Student: The target is a SWIM-type domain-containing protein from fabids, possibly just one domain of it. How does a minibinder cover this mostly helical site's greasy side chains while satisfying the polar and charged groups among them?

Target: MLIKVTNRQNEVRMSASILVAEAVWKDIESTCSVSNDQLSILLFLFGKNFERATRIVDQRGVKRISGEPSGRFIFQVVGESRRKEEYFCFAECYCACYSFFYDIVNRGEQLCCKHQLAARLAASLGTCIEVKVSDEKLALLLSKL

Starting binder, 79 residues: MKKKSLSERLEEMFKNPSVSSKYRAILFLFEYFPIGYFSENELKKLKKFFKLSDKEFDEILKEVSNSEKSKKFVKEKKQ

Predicted complex (target, then binder):
Amino acid sequence: MLIKVTNRQNEVRMSASILVAEAVWKDIESTCSVSNDQLSILLFLFGKNFERATRIVDQRGVKRISGEPSGRFIFQVVGESRRKEEYFCFAECYCACYSFFYDIVNRGEQLCCKHQLAARLAASLGTCIEVKVSDEKLALLLSKL
Amino acid sequence: MKKKSLSERLEEMFKNPSVSSKYRAILFLFEYFPIGYFSENELKKLKKFFKLSDKEFDEILKEVSNSEKSKKFVKEKKQ
């Protein structure tokens, strides 16, 4: 789902759902593994888009493109369709996740959040395809977003 | 063969859910945060998602509340 973060709240309150998600992501990252209990919680929190994200990760569809020497990075995520569409995303974009989470739980919408979830999951598991480029090339990629 | 994919694991967990697996997932959730961090609406969604009866959910909440009296709220995120 492509929910534009135009209604971002300046005083976003931490909800228990968001705090749980961050704790789960950090636990996965620390062990480089994900338990069935963690999968269940993430599915509860993020719904169908998390299920779709697991398929993307299973297909090794997440690249982390890192710039040298800065170490800055962006994710490139391959969609599930046979078109093999590629999406650039920032998995840690906190504002987009807040709006998407509430809208997904209550209304159900577009696919962009599955790509962010896939990037976050792959990064936490250590299963990203790592690609290194110059900082100049990375800046060029970012300018096209 | 070898390890099941993430999507296969999700399918198995929710094709044939057991009462034990539902309780474990909910108890795992509450290891991070006390019940009071969830709004009533969030708690209702949790009950509905795991298809719990009012009695089952009340029993879980009572068990968690008793456990919360003996442990710190939220693992300190920093360490």
């Amino acid at each position: 789902m492509l929910i534009k973060v135009t209604n971002r709240q300046n005083e976003v309150r931490m909800s228990a759902s968001i705090l749980v998600a961050e704790a789960v992501w950090k636990d996965i990252e620390s062990t480089c593994s994900v338990s069935n209990d963690q999968l269940s919680i993430l599915l509860f929190l993020f719904g169908k888009n998390f299920e779709r994200a697991t398929r993307i990760v299973d297909q090794r569809g997440v690249k982390r493109i890192s710039g040298e020497p800065s170490g800055r990075f962006i994710f490139q995520v391959v969609g599930e369709s046979r078109r093999k569409e590629e999406y650039f995303c920032f998995a840690e974009c906190y504002c987009a996740c807040y709006s998407f989470f509430y809208d997904i739980v209550n209304r159900g919408e577009q696919l962009c959040c599955k790509h962010q979830l896939a990037a976050r999951l792959a990064a936490s598991l250590g299963t990203c395809i790592e690609v290194k480029v110059s900082d100049e090339k990375l800046a060029l990629l970012l300018s096209k977003l | 063969m070898k390890k099941k994919s993430l999507s296969e694991r999700l399918e198995e967990m929710f094709k044939n859910p057991s009462v034990s697996s539902k309780y474990r997932a909910i108890l795992f959730l509450f290891e991070y945060f006390p019940i009071g961090y969830f709004s009533e609406n969030e708690l209702k969604k949790l009950k509905k998602f795991f298809k719990l009866s009012d009695k089952e959910f009340d029993e879980i909440l009572k068990e968690v509340s008793n456990s919360e009296k003996s442990k710190k709220f939220v693992k300190e995120k920093k360490q």

Tutor: It needs both kinds of chemistry. Binder helix 1 lays Leu6 and Leu10 against a patch including target Leu39, Thr54 and Val57, while binder Ser5 and Ser7 hydrogen-bond to target Asp58. Helix 2 reaches target Val20, Asp27, Asp37 and Ile41, and helix 3 meets target Leu43 and Phe44. Every structure and binding outcome we discuss is computed, not measured.

Student: What does the first round's mutation, F50Y in binder helix 3, do?

Tutor: It gives a better predicted binder, which becomes the incumbent, the design to beat. Phe50 has no lasting target contact, whereas Tyr50 hydrogen-bonds to target Ser40, and binder Leu6 also settles against target Asp58. The added hydroxyl plausibly gives the ring a polar anchor.

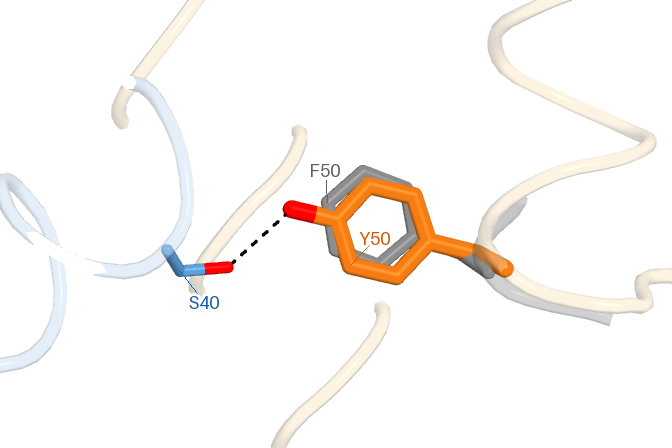
F50Y beside target Ser40, with the old side chain gray, the new one orange and target residues blue. In every panel, a dashed line is a polar contact in that particular model; only those that persist from model to model count as bonds in the text.

Student: What about Y32A, in helix 2?

Tutor: That is a poorer predicted binder than the incumbent. Tyr32 lies against target Ala23, Val24, Asp27 and Ile41 and hydrogen-bonds to Asp27. Alanine keeps none of this, and binder Phe28 loses target Asp37 and Gln38. A methyl group seems too small to span this surface.

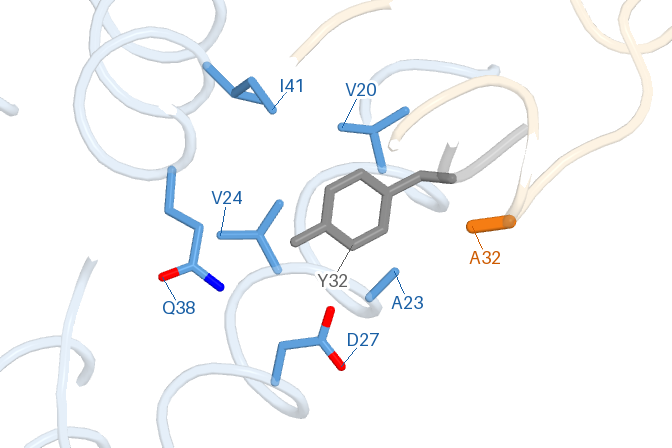
Y32A with target Val20, Ala23, Val24, Asp27, Gln38 and Ile41.

Student: And G36R, in the loop after helix 2?

Tutor: The result is a better predicted binder, so Arg36 joins Tyr50 in the incumbent. Neither glycine nor arginine holds a steady contact with the target here, so the contacts leave the gain unexplained.

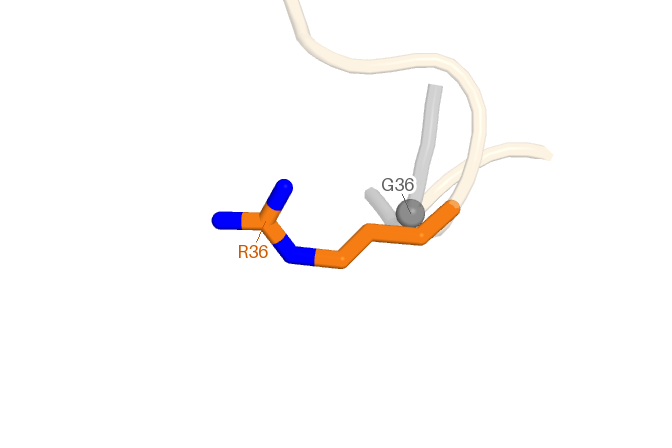
G36R, with no target residue close enough to draw.

Student: How does L46I fare in helix 3?

Tutor: It makes a far poorer predicted binder. Leu46 rests on target Phe44, but isoleucine finds no stable partner. Binder Phe28 also loses target Asp37 and Gln38, and binder Tyr32 loses target Val20. The isomers are similarly greasy, so shape is the likely cause: isoleucine branches closer to the backbone.

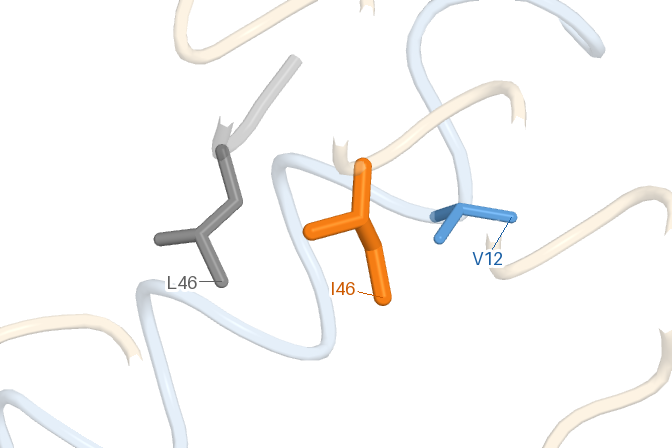
L46I with target Val12, the old binder laid onto the new pose.

Student: What happens with S7D, near the start of helix 1?

Tutor: Predicted binding is about the same, and Ser7 stays. Aspartate keeps the backbone hydrogen bond to target Asp58 but gives up serine's side-chain bond. It forms a salt bridge with target Arg55 while approaching the like charge of target Glu51. The gains and costs may cancel.

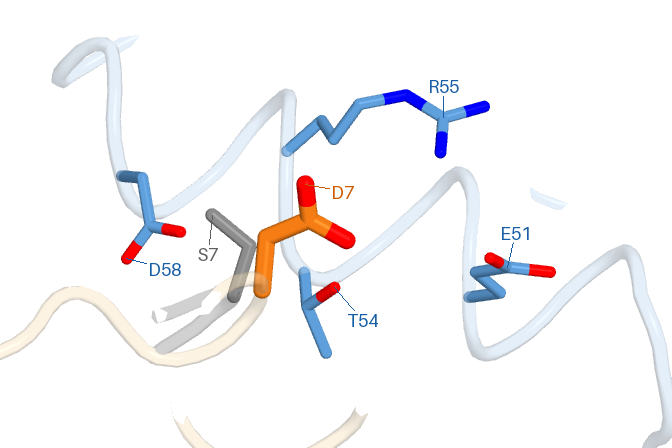
S7D with target Glu51, Thr54, Arg55 and Asp58.

Student: And F33V, just past helix 2?

Tutor: This is a far better predicted binder and the new incumbent. Phe33 touches target Ala16, Leu19 and Val20, while valine keeps Leu19 and Val20. Binder Tyr32 loses target Val20, but binder Leu29 gains it, and binder Glu42 now hydrogen-bonds to the backbone of target Ala16. Perhaps the smaller side chain lets its neighbours seat more snugly.

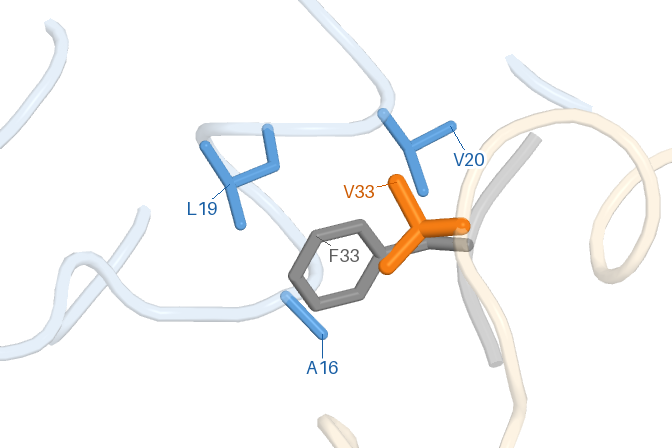
F33V with target Ala16, Leu19 and Val20.

Student: What does S39T do, in the loop before helix 3?

Tutor: It leaves predicted binding essentially unchanged, so the incumbent stands. Neither residue engages the target steadily. Binder Glu42 loses its hydrogen bonds to the backbone and side chain of target Ser17, which suggests that those bonds are not decisive by themselves.

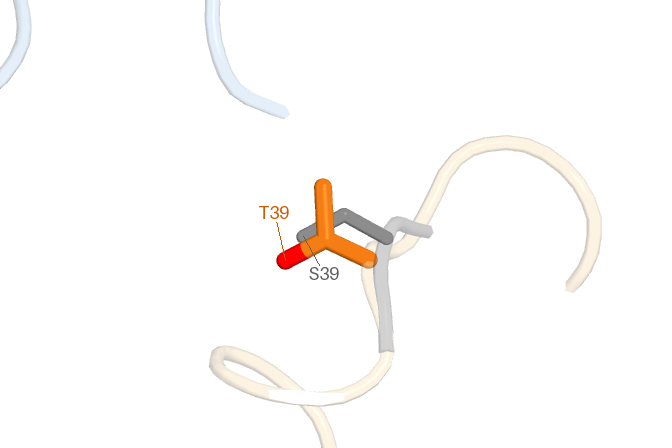
S39T, with no target residue near enough to be shown.

Student: How about K45A, in helix 3?

Tutor: It is neither a better nor a poorer predicted binder, and Lys45 is kept. In the incumbent, lysine only grazes target Phe44, and alanine does likewise. The long, charged side chain apparently contributes little.

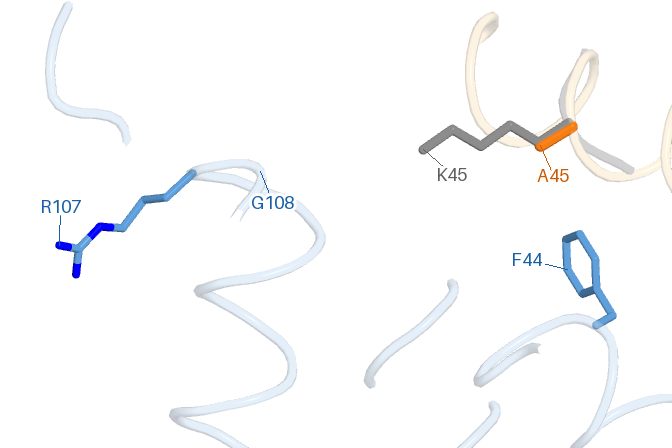
K45A with target Phe44, Arg107 and Gly108.

Student: Back in helix 2, what comes of Y32W?

Tutor: A far poorer predicted binder. Tryptophan still touches target Ala23 and Asp27, but loses Val24, Ile41 and the hydrogen bonds that tyrosine now makes to Asp27 and Gln38. Binder Phe28 loses target Asp37, and binder Glu42 loses its bonds to the backbone of target Ala16 and Ser17. Taken with alanine, this suggests a need for tyrosine's particular size and hydroxyl.

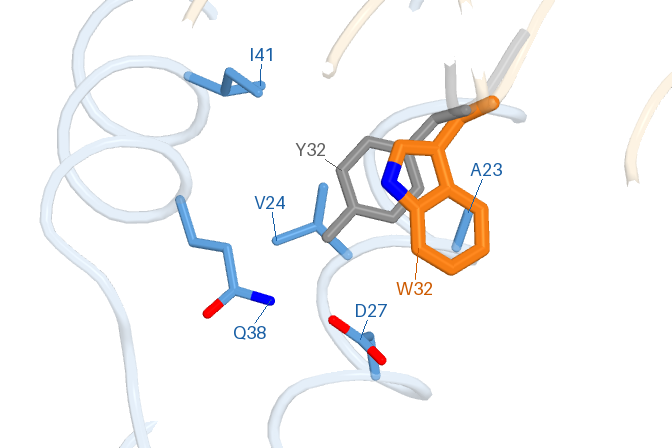
Y32W with target Ala23, Val24, Asp27, Gln38 and Ile41.

Student: What is the outcome of F49Q, in helix 3?

Tutor: The mutant is a much poorer predicted binder. Phe49 covers target Leu43 and Phe44, while glutamine retains only Phe44. Binder Tyr50 trades its hydrogen bond to target Ser40 for contact with Phe44, and binder Glu42 touches target Ser15 but loses a bond to Ser17. A polar amide is probably poor cover for this hydrophobic patch.

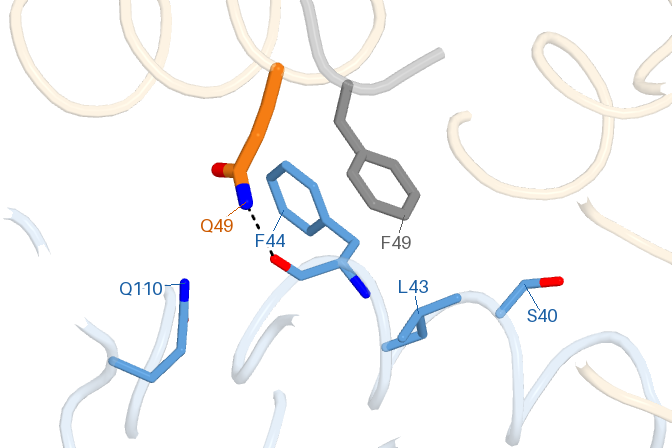
F49Q with target Ser40, Leu43, Phe44 and Gln110.

Student: And its neighbour, with Y50Q?

Tutor: That also yields a far poorer predicted binder. Glutamine can hydrogen-bond, yet it leans on target Phe44 and loses tyrosine's bond to target Ser40. Binder Leu10 shifts from target Leu43 to Glu51, and binder Glu42 loses the backbone of target Ser17. Tyrosine's rigid ring may be what holds a polar group in the right place.

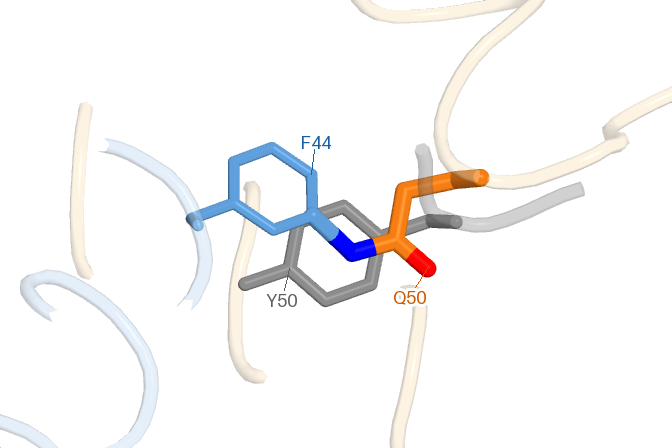
Y50Q with target Phe44, the old binder superimposed on the new pose.

Student: What about Y50V?

Tutor: Again the design is a much poorer predicted binder. Valine cannot bond to target Ser40 and makes no lasting contact. Binder Arg24 stops resting against target Asp37, binder Leu29 leaves target Val20, and binder Tyr32 loses its bond to target Gln38. Of the residues tried here, only tyrosine combines a ring with a hydroxyl, which likely explains its advantage.

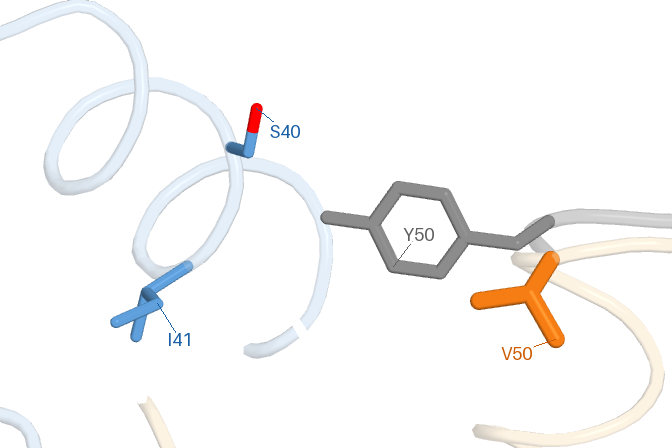
Y50V with target Ser40 and Ile41.

Student: How does S7K compare with the incumbent?

Tutor: It is a poorer predicted binder. Lysine keeps the backbone bond to target Asp58, but serine's side-chain bond goes, as does the bond from binder Ser5 to Asp58. It also lies against target Arg55, another positive residue. Aspartate loses the same serine bond without a net penalty, perhaps because its salt bridge offers compensation that lysine cannot.

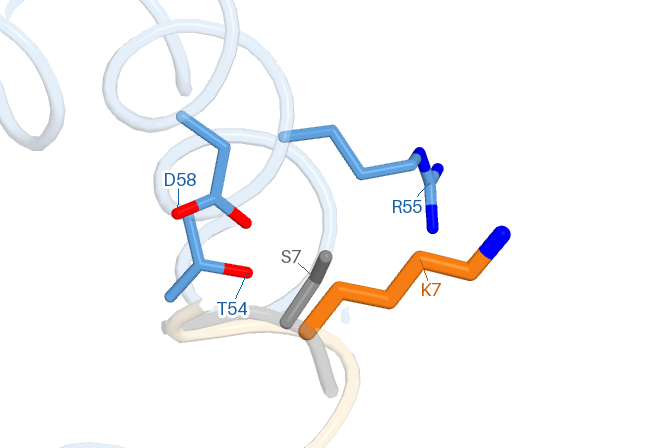
S7K with target Thr54, Arg55 and Asp58.

Student: And R9D, further along helix 1?

Tutor: The charge reversal produces a poorer predicted binder. Arg9 hydrogen-bonds to target Asn36 and the backbone of Val34, and lies along Leu39. Aspartate merely brushes Asn36 and Leu39. It is short and cannot donate hydrogen bonds when charged, so the loss need not reflect charge alone.

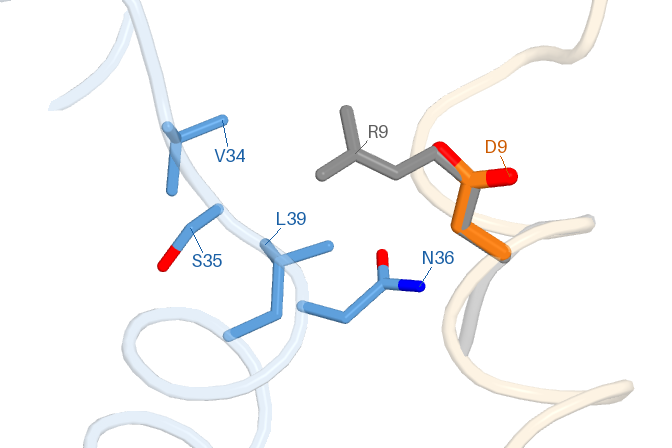
R9D with target Val34, Ser35, Asn36 and Leu39.

Student: What does F49L do in helix 3?

Tutor: It leads to a far poorer predicted binder. Like glutamine, leucine keeps target Phe44 but loses Leu43, and binder Tyr50 loses its bond to target Ser40. Contacts from binder Arg24 to target Asp37 and from binder Glu42 to target Ser17 also thin out. Being hydrophobic is apparently not enough: the broad ring seems necessary to span the patch and perhaps to position Tyr50.

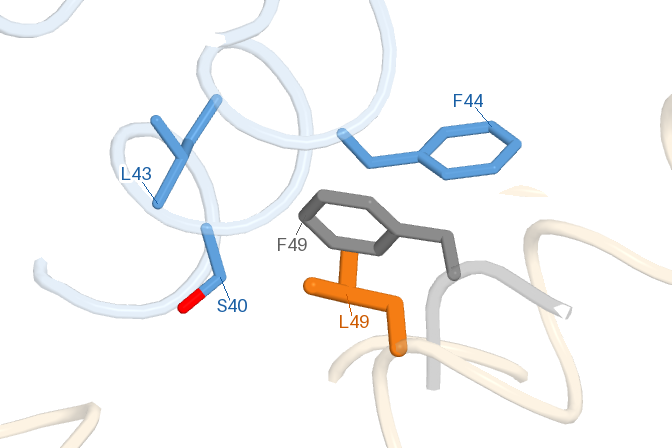
F49L with target Ser40, Leu43 and Phe44.

Student: And L29Y, in helix 2?

Tutor: That change makes a much poorer predicted binder. Leu29 nestles among target Val20, Ile41 and Phe44, and tyrosine loses Val20. Binder Lys45 gains contact with target Phe44, but binder Glu42 loses its bond to the backbone of target Ala16. The larger, more polar side chain probably fits this nonpolar spot badly.

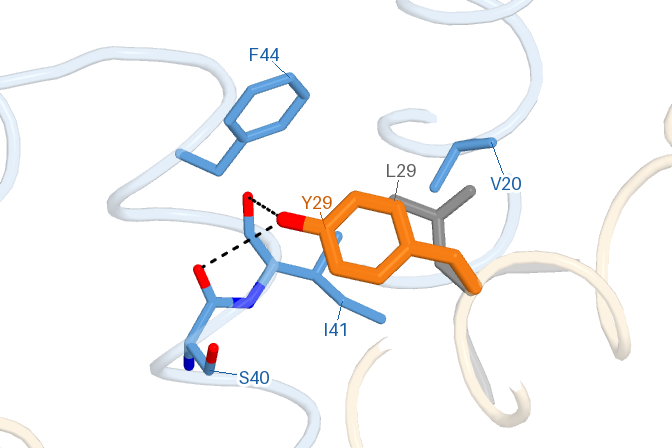
L29Y with target Val20, Ser40, Ile41 and Phe44.

Student: Which design is best overall?

Tutor: The one carrying F33V+G36R+F50Y. It is a far better predicted binder than the start, and its interface is modelled with confidence.

Final binder: MKKKSLSERLEEMFKNPSVSSKYRAILFLFEYVPIRYFSENELKKLKKFYKLSDKEFDEILKEVSNSEKSKKFVKEKKQ

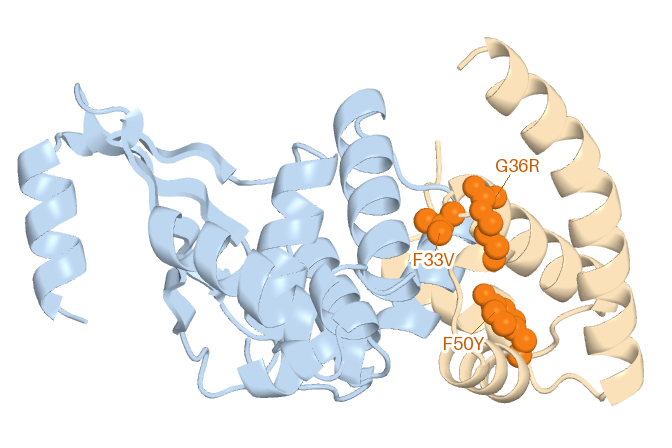
The final complex, with the target pale blue, the binder pale orange and the side chains that differ from the start as orange spheres.

Student: So what does this target want from a binder?

Tutor: The predictions favor closely fitted hydrophobic side chains with well-placed hydrogen bonds. In the binder, that means Phe49 across target Leu43 and Phe44, Leu46 on Phe44, Leu29 among Val20, Ile41 and Phe44, and a compact Val33 against Leu19 and Val20. They favor tyrosine at binder position 50, reaching target Ser40, and at 32, reaching target Asp27 and Gln38.

On helix 1, they favor Arg9 for its reach to target Val34 and Asn36, and serine or aspartate at binder position 7, near target Arg55 and Asp58. Binder Leu6, Leu10 and Phe28 also line the interface, though their alternatives are untested. Arginine is preferred at binder position 36 for unclear reasons, while 39 and 45 tolerate the changes tried.

In the binder, the predictions argue against lysine at 7, aspartate at 9, bulky rings at 29 or 33, and giving up the ring at 49 or 50. Even conservative-looking swaps, such as isoleucine at 46 or tryptophan at 32, are best avoided where the fit appears to depend on shape.